# Substitutions in a helical minibinder against a Gcp-like protein

The surface covered by the binder lay mostly along helices of a Gcp-like domain-containing protein from Candidatus Saccharibacteria. It combined alanine, threonine, leucine and isoleucine side chains with charged arginines and glutamates, and it extended onto neighbouring loops.

Target sequence: MIVLWNSAEMTVQLTLIDGDKRTDYEWVAERNLARDMLAYLRDRLAENEASFADISGIGVFRGPGSFTGLRIGLAVLNTIAHEQRIPIVGVTGDAWREECLARLQNGRNDEIVLPEYGAEARITKPRK

Starting binder, 77 residues in three helices: DEEDEDDIEELEDLIIQASEMIRELREEYGVDVDKEFKKLAKALRYLLDADDEDAFKKAIRMIKRLVRRLERLIERQ

Predicted complex (target, then binder):
């Protein structure tokens, strides 16, 4: 099963691809994205008779968009991809679902996807 | 309720910090971060299974510990 994820805006977009079947979800996560993202993904997978173990590829819209939503989404999905050795790709643009699928089908793996914040992207402050 | 909101914001910040420090170690310094990714994954799985406030706060403490470890690793580079 392929997971396609976009948390660049307040409404999270999730698309699950199982062969020829496509299922689309929207979720207004608000302030709870970090706490609830994994449970949300688990539950949507379960509705399609799947678990995290059934994920074979991850596609992510990497921006531009919400600073916080992009960083949380990528942090979680990069961690799952690394731990379970799942290919992950990140793209920009309106056709991001199709582009993610094409890259995954071509065997591409970005390993760690970085956010794209746009022309005025914020600079991460150094830790003390 | 205000305490819960502070904890949610802290969790958010910690997940982001840990993930970005792991990336920095790997991409900027070439450090093998497999153990650190595993620790973050463990904390996230614990968070997934958390069904009360104590379990939620424990997940936060796990990520805090990881962030402190990551800070020490970065300082040695």
């Amino acid at each position: 099963m392929i997971v396609l994820w976009n948390s660049a805006e307040m409404t999270v977009q999730l698309t699950l691809i199982d062969g020829d079947k496509r299922t689309d979800y929207e979720w207004v996560a608000e302030r709870n994205l970090a706490r609830d993202m994994l449970a949300y993904l688990r539950d949507r997978l379960a509705e399609n008779e799947a678990s995290f173990a059934d994920i074979s590829g991850i596609g992510v819209f990497r921006g531009p968009g919400s600073f916080t939503g992009l960083r949380i989404g990528l942090a979680v999905l990069n961690t799952i991809a690394h731990e379970q050795r799942i290919p992950i790709v990140g793209v920009t643009g309106d056709a991001w679902r199709e582009e993610c699928l094409a890259r995954l089908q071509n065997g591409r793996n970005d390993e760690i996807v970085l956010p794209e914040y746009g022309a005025e992207a914020r600079i991460t402050k150094p830790r003390k | 309720d205000e305490e819960d909101e502070d904890d949610i914001e802290e969790l958010e910040d910690l997940i982001i910090q840990a993930s970005e420090m792991i990336r920095e170690l790997r991409e900027e310094y070439g450090v093998d971060v497999d153990k650190e990714f595993k620790k973050l994954a463990k904390a996230l799985r614990y968070l997934l299974d958390a069904d009360d406030e104590d379990a939620f706060k424990k997940a936060i403490r796990m990520i805090k510990r990881l962030v402190r470890r990551l800070e020490r690793l970065i300082e040695r580079q």

Nothing was measured at the bench: all structures and outcomes here were computed predictions.

At the start, binder helix 1 ran from target Arg31 and Ala34, past Arg71 and Ile72, to the loop carrying Ile112 and Leu114. Helix 2 covered target Leu38, Thr79, His82 and Glu83, while helix 3 reached target Arg35. Each mutant was made from the incumbent, the best design up to that point, and compared with it.

## 1. Glu27Ile

With Glu27Ile in helix 1, the binder was predicted to bind more tightly. The glutamate had only grazed target Ile112, and the isoleucine made similarly light contact with target Leu114. A nonpolar side chain plausibly suited this hydrophobic loop better than a carboxylate, although such faint contacts explained little. This mutant became the incumbent.

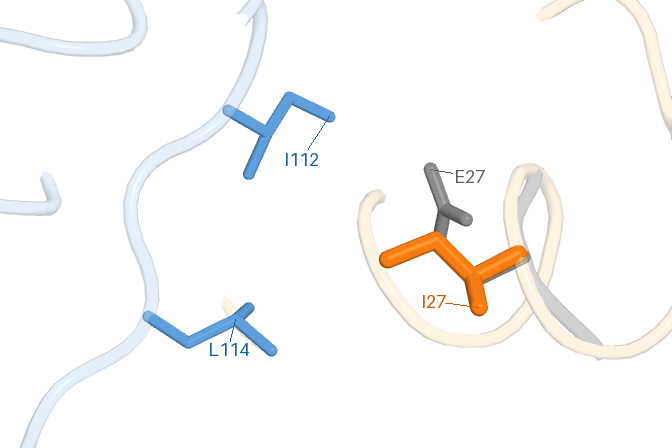
Glu27Ile near target Ile112 and Leu114, with the old side chain in gray, the new one in orange and target residues in blue. These views use one predicted model apiece and draw its polar contacts as dashes; some don't hold up in repeat predictions, and the text doesn't count them.

## 2. Lys38Arg

Lys38Arg, in helix 2, left predicted binding about the same. The lysine had rested against target Glu83 and made a backbone hydrogen bond to it, whereas the arginine found no lasting partner. Small changes elsewhere, including new packing of binder Phe37 against target Asn78, may have offset the loss. The incumbent was retained.

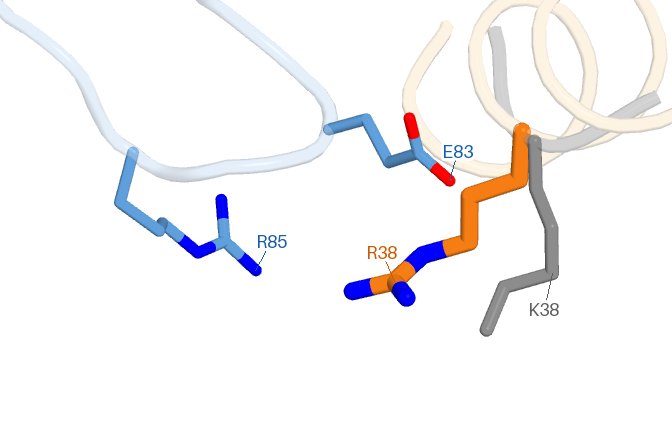
Lys38Arg with target Glu83 and Arg85.

## 3. Asp13Arg

The helix 1 charge reversal Asp13Arg made no appreciable difference to the modelled interface. Neither side chain engaged the target consistently, which suggested that the charge at this position mattered little. The substitution was not carried forward.

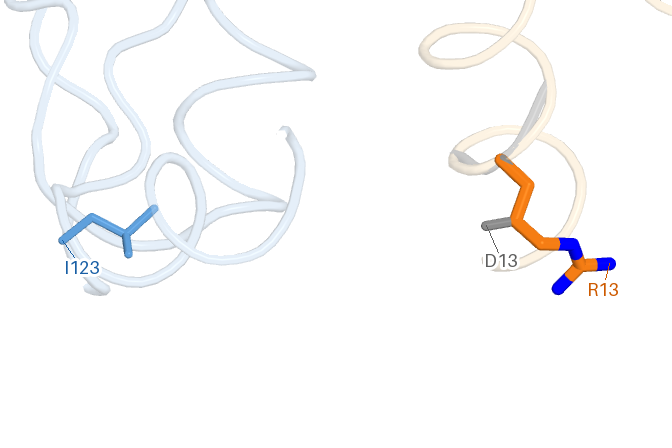
Asp13Arg with target Ile123.

## 4. Phe37Leu

Phe37Leu, in helix 2, was predicted to bind more weakly. The phenylalanine had spanned target Thr79, His82 and Ile112, linking a helix to the adjacent loop. Leucine kept the helix contacts but lost Ile112, probably because it lacked the reach of the ring. A new salt bridge from binder Arg45 to target Glu83 did not compensate, and Phe37 stayed.

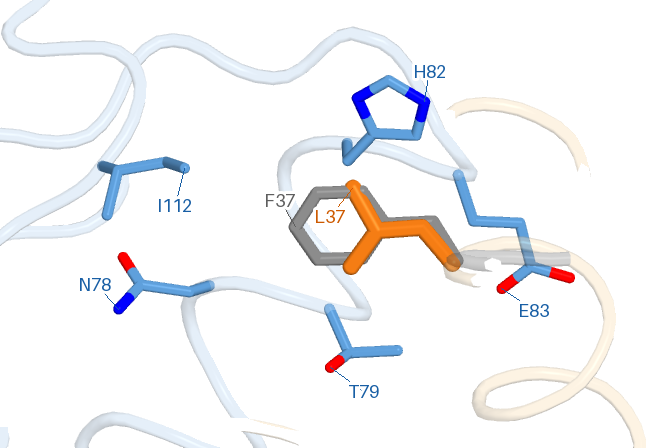
Phe37Leu among target Asn78, Thr79, His82, Glu83 and Ile112.

## 5. Ile8Val/Glu9Asp/Leu40Phe

By the model, Ile8Val/Glu9Asp/Leu40Phe was about as likely to bind as the incumbent. In helix 1, the shorter Val8 exchanged packing against target Arg35 for glancing contact with Arg31 and Arg35, and binder position 9 remained unengaged. In helix 2, Phe40 lay against target Thr79 as the leucine had, so the larger ring found no additional partner. None of the three was kept.

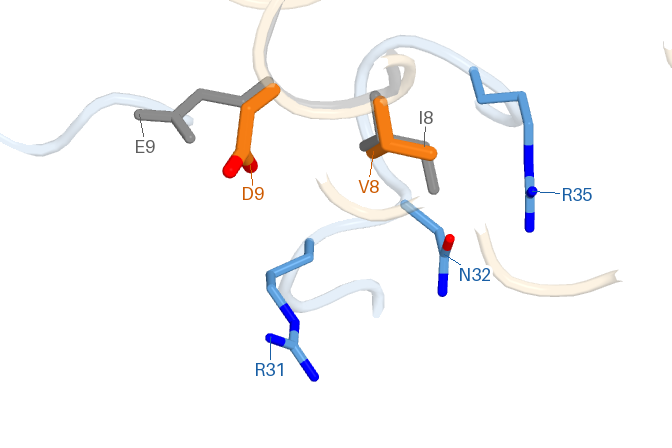
Ile8Val and Glu9Asp beside target Arg31, Asn32 and Arg35.

## 6. Phe37Arg

With Phe37Arg, the modelled interface deteriorated. The arginine reached target His82 and Ile112 and hydrogen-bonded to the backbone of Asn78, but it gave up the packing against Thr79. Leucine and arginine had thus each lost a different part of the phenylalanine's footprint, suggesting that a broad aromatic ring was better shaped to cover the whole patch. The incumbent stood.

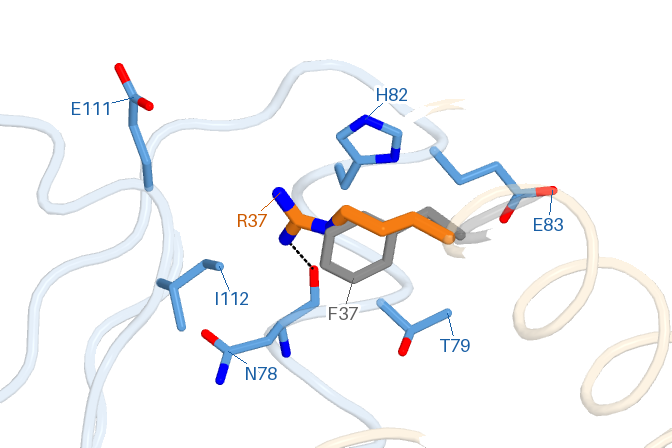
Phe37Arg with target residues including Asn78, Thr79, His82 and Ile112.

## 7. Leu11Met/Lys38Thr/Phe56Tyr

Leu11Met/Lys38Thr/Phe56Tyr, one substitution in each helix, was predicted to bind worse. Binder Leu11 had sat against target Ala34 and Arg35, and the methionine held neither contact. Thr38 retained the backbone hydrogen bond to target Glu83 and replaced packing with further hydrogen bonding, while Tyr56 still lay against target Arg35. Loss of the branched leucine's fit seemed the likeliest cause, though it was not tested alone. The set was discarded.

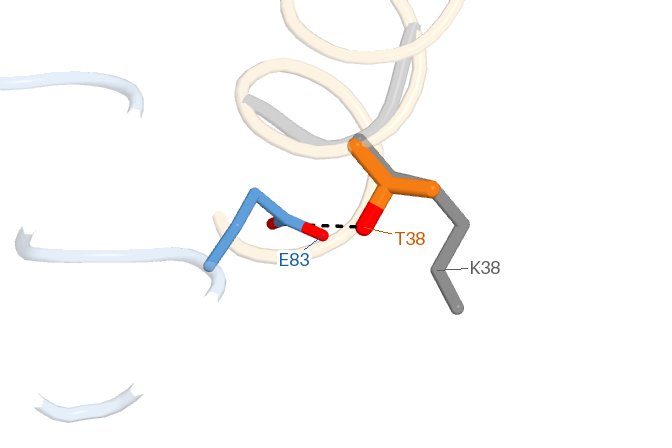
Lys38Thr beside target Glu83.

## 8. Glu12Pro

Glu12Pro made the design less likely to bind, by the model. The glutamate had packed against target Ala34, Thr68 and Ile72, and proline no longer reached Thr68. Proline also lacks the amide hydrogen used in helical hydrogen bonding, so it may have strained helix 1 where it crossed the target. Glu12 was retained.

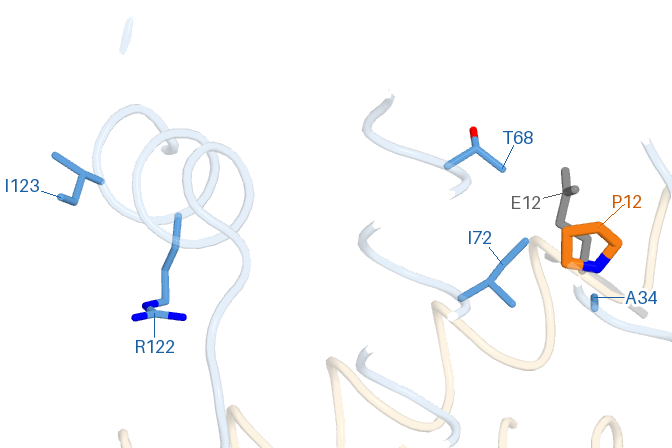
Glu12Pro with target Ala34, Thr68, Ile72, Arg122 and Ile123.

## 9. Ile16Thr/Lys38Arg/Glu71Leu

The mutant Ile16Thr/Lys38Arg/Glu71Leu was predicted to bind far more weakly. In helix 1, Ile16 had covered target Arg71 and Ile72, but the smaller, more polar threonine held only Arg71. Binder Arg38 merely brushed target Glu83, and binder position 71, in helix 3, had no stable target contact before or after.

Because Lys38Arg alone had been neutral, lost hydrophobic packing at position 16 was the leading explanation. An effect of Glu71Leu on the binder's fold could not be excluded. All three were dropped.

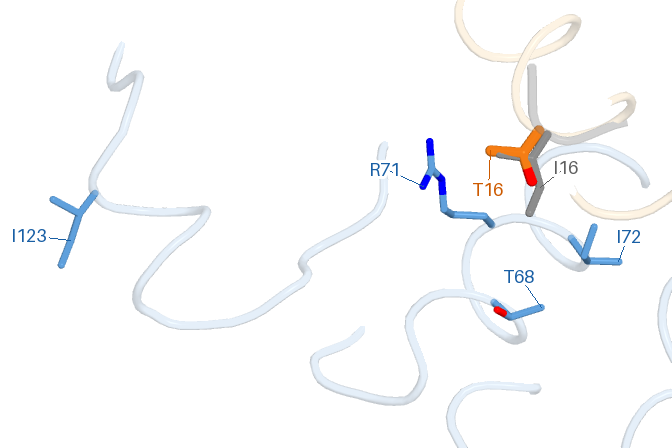
Ile16Thr with target Thr68, Arg71, Ile72 and Ile123.

## 10. Ile15Val

Ile15Val, in helix 1, was predicted to bind about equally well. The isoleucine had only skimmed target Ala34 and Ala75, and valine still skimmed Ala75. There was apparently little packing to lose by trimming this side chain. The incumbent did not change.

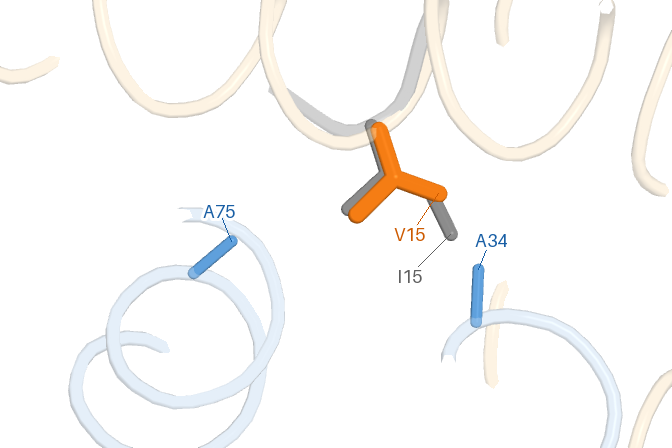
Ile15Val near target Ala34 and Ala75.

## 11. Leu11Met/Leu44Met/Phe56Arg

On introducing Leu11Met/Leu44Met/Phe56Arg, the modelled interface deteriorated sharply. Binder Phe56 had lain against target Arg35, and Arg56 instead put a positive charge close to that positive side chain. Met11 kept target Arg35 but lost Ala34, and binder Glu12 lost target Thr68. In helix 2, Met44 added target Val76 to its contacts with Leu38 and Thr79.

Charge repulsion was a plausible contributor, perhaps compounded by poorer packing at position 11, but the individual effects could not be separated. The mutant was set aside.

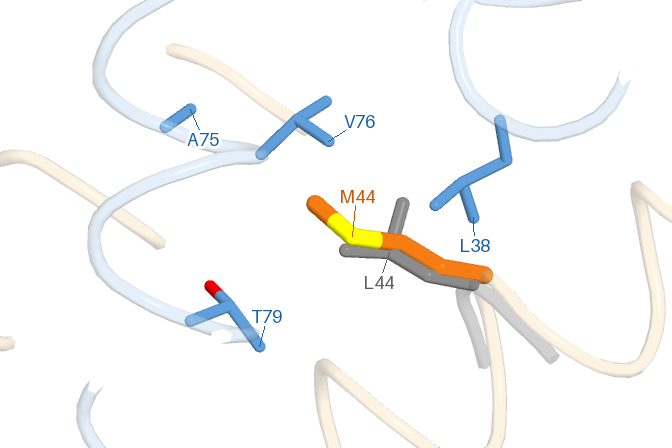
Leu44Met among target Leu38, Ala75, Val76 and Thr79.

## 12. Glu9Asp/Arg23Ala/Arg45Gln

With Glu9Asp/Arg23Ala/Arg45Gln, the modelled interface improved. Asp9 formed a salt bridge to target Arg31 that the glutamate had not made. Further along helix 1, Arg23 had packed against target Leu114, whereas alanine only grazed Ile112 and Leu114. Binder Ile27, a turn away, now settled against both of these loop residues, and binder Phe37 gained target Asn78. Position 45 in helix 2 had no persistent contact in either form.

Removing the bulky, charged Arg23 may have let Ile27 approach the hydrophobic loop. No substitution was isolated, however, and Asp9 had formed no salt bridge in mutant 5. All three were carried forward with Glu27Ile in the new incumbent.

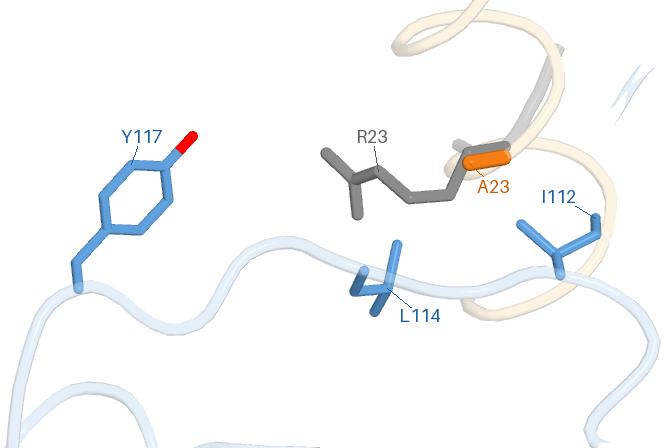
Arg23Ala near target Ile112, Leu114 and Tyr117.

## 13. Ile8Val/Glu20Asp/Lys38Arg

Ile8Val/Glu20Asp/Lys38Arg was predicted to bind much like the new incumbent. Binder position 8 stayed in marginal contact around target Arg31, and Asp20 in helix 1 preserved the salt bridge to target Arg71. This time Arg38 kept the lysine's contacts with target Glu83 and added a salt bridge. That brought no evident benefit, perhaps because water competes well for surface charges, and the set was not adopted.

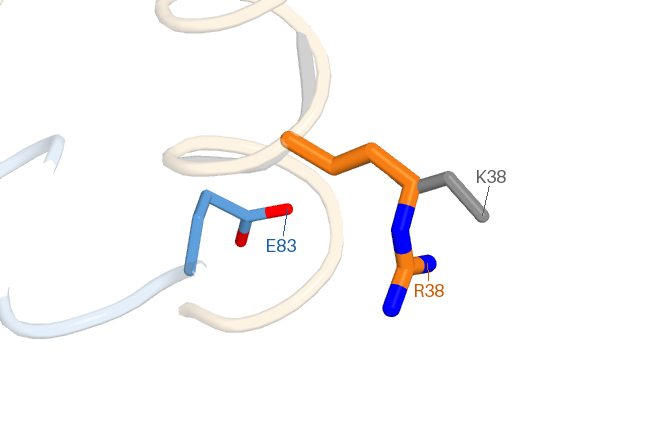
Lys38Arg beside target Glu83.

## 14. Glu20Asp

Taken alone, Glu20Asp left the modelled interface essentially as good as before. Either acid paired with target Arg71, so that salt bridge appeared to tolerate a side chain shorter by one methylene. Binder Glu12 lost its packing against target Ala34 without apparent cost. The incumbent kept Glu20.

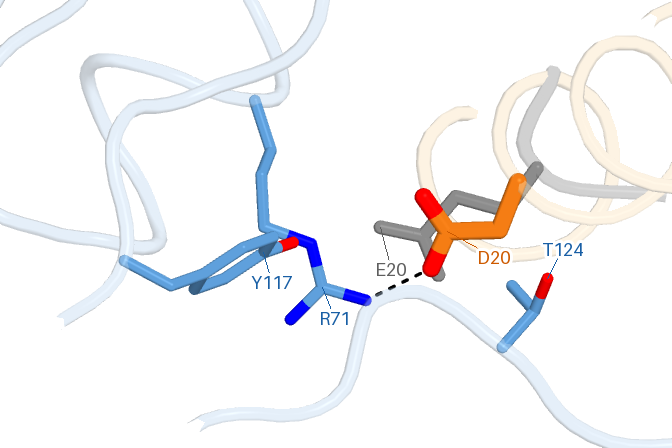
Glu20Asp with target Arg71, Tyr117 and Thr124.

## 15. Ile8Val/Asp9Glu/Ser19Gly

The helix 1 combination Ile8Val/Asp9Glu/Ser19Gly produced no clear shift in predicted binding. Val8 remained peripheral, and Glu9 maintained the salt bridge to target Arg31, showing that either acid could make it. Gly19 lost most of the serine's contact with target Ala75, while binder Glu20 gained packing against target Arg71. These small changes may have cancelled, and the incumbent stayed.

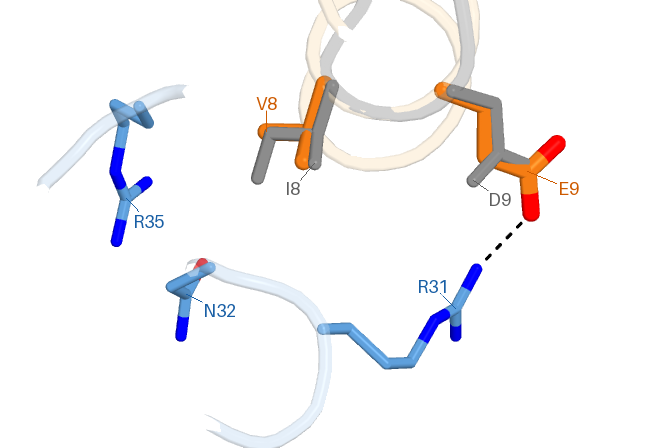
Ile8Val and Asp9Glu beside target Arg31, Asn32 and Arg35.

## 16. Glu2Pro/Asp9Glu/Leu40Tyr

Glu2Pro/Asp9Glu/Leu40Tyr was neither more nor less likely to bind, by the model. Position 2 had no regular target partner before or after, and proline is generally easier to accommodate at the start of a helix than within it. Tyr40 rested against target Thr79, as leucine and phenylalanine had. Glu9 only brushed target Arg31 here, hinting that the salt bridge was dispensable. These substitutions were not kept.

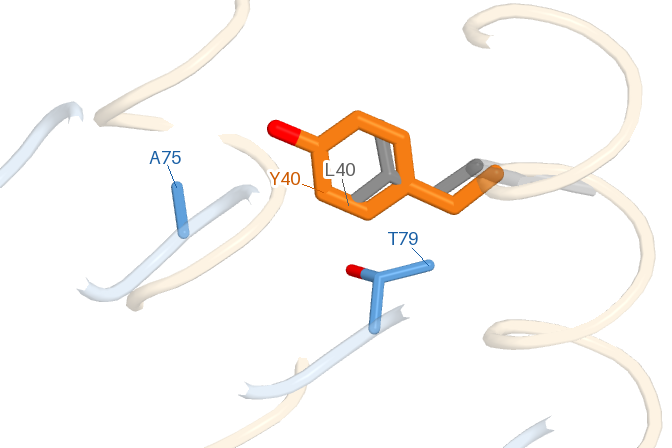
Leu40Tyr near target Ala75 and Thr79.

## 17. Glu12Gln

After Glu12Gln, predicted binding was roughly unchanged. Glutamine preserved the packing against target Ala34 and Ile72 and also reached Thr68. Together with the proline result, this suggested that position 12 depended on a helix-compatible side chain with enough reach, and little on negative charge. The incumbent was retained.

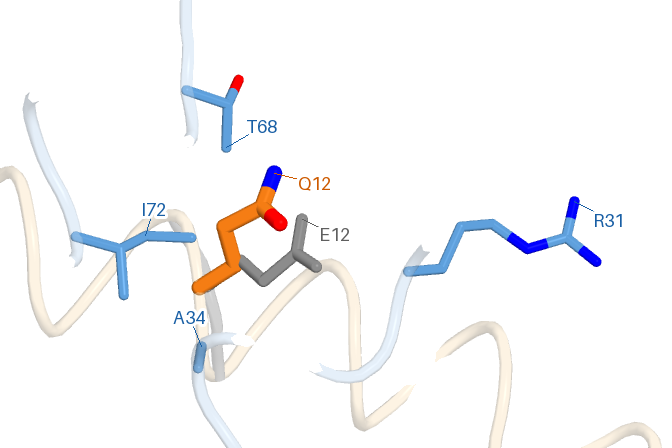
Glu12Gln with target Arg31, Ala34, Thr68 and Ile72.

## The resulting design and what the target wants

The best design was mutant 12, which differed from the start by Glu9Asp/Arg23Ala/Glu27Ile/Arg45Gln. It was predicted to bind better than the starting binder, and its interface was modelled with confidence.

Final sequence: DEEDEDDIDELEDLIIQASEMIAELRIEYGVDVDKEFKKLAKALQYLLDADDEDAFKKAIRMIKRLVRRLERLIERQ

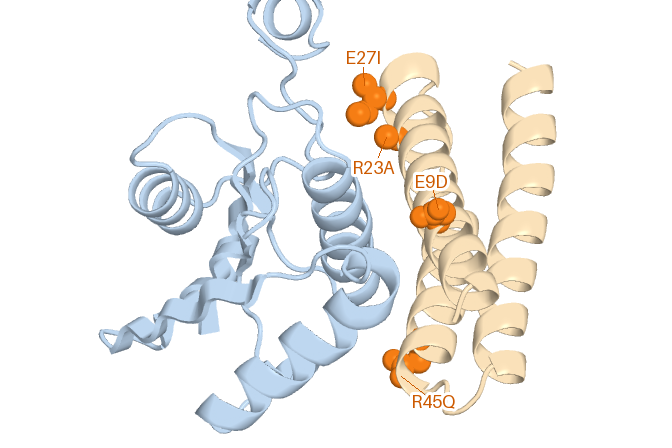
The whole final complex, with the target in pale blue, the binder in pale orange and side chains that differ from the start as orange spheres.

The predictions favored nonpolar packing across the target's helices and onto its Ile112 loop. The clearest evidence was for an aromatic ring at binder position 37, spanning target Thr79, His82 and Ile112, and for isoleucine over glutamate at position 27, possibly helped by a small neighbour at 23. Combined substitutions pointed less directly to keeping Leu11 against target Ala34 and Arg35, Ile16 against target Arg71 and Ile72, and an aromatic residue at 56 against target Arg35.

Around this core the model was more permissive. Either acid at binder positions 9 and 20 could pair with target Arg31 and Arg71, respectively. Position 12 accepted glutamate or glutamine, and position 40 accommodated leucine or an aromatic ring over target Thr79. The predictions argued against replacing Phe37 with leucine or arginine and against proline at 12. More tentatively, they disfavored methionine at 11, a small polar residue at 16, and a positive charge at 56 facing target Arg35.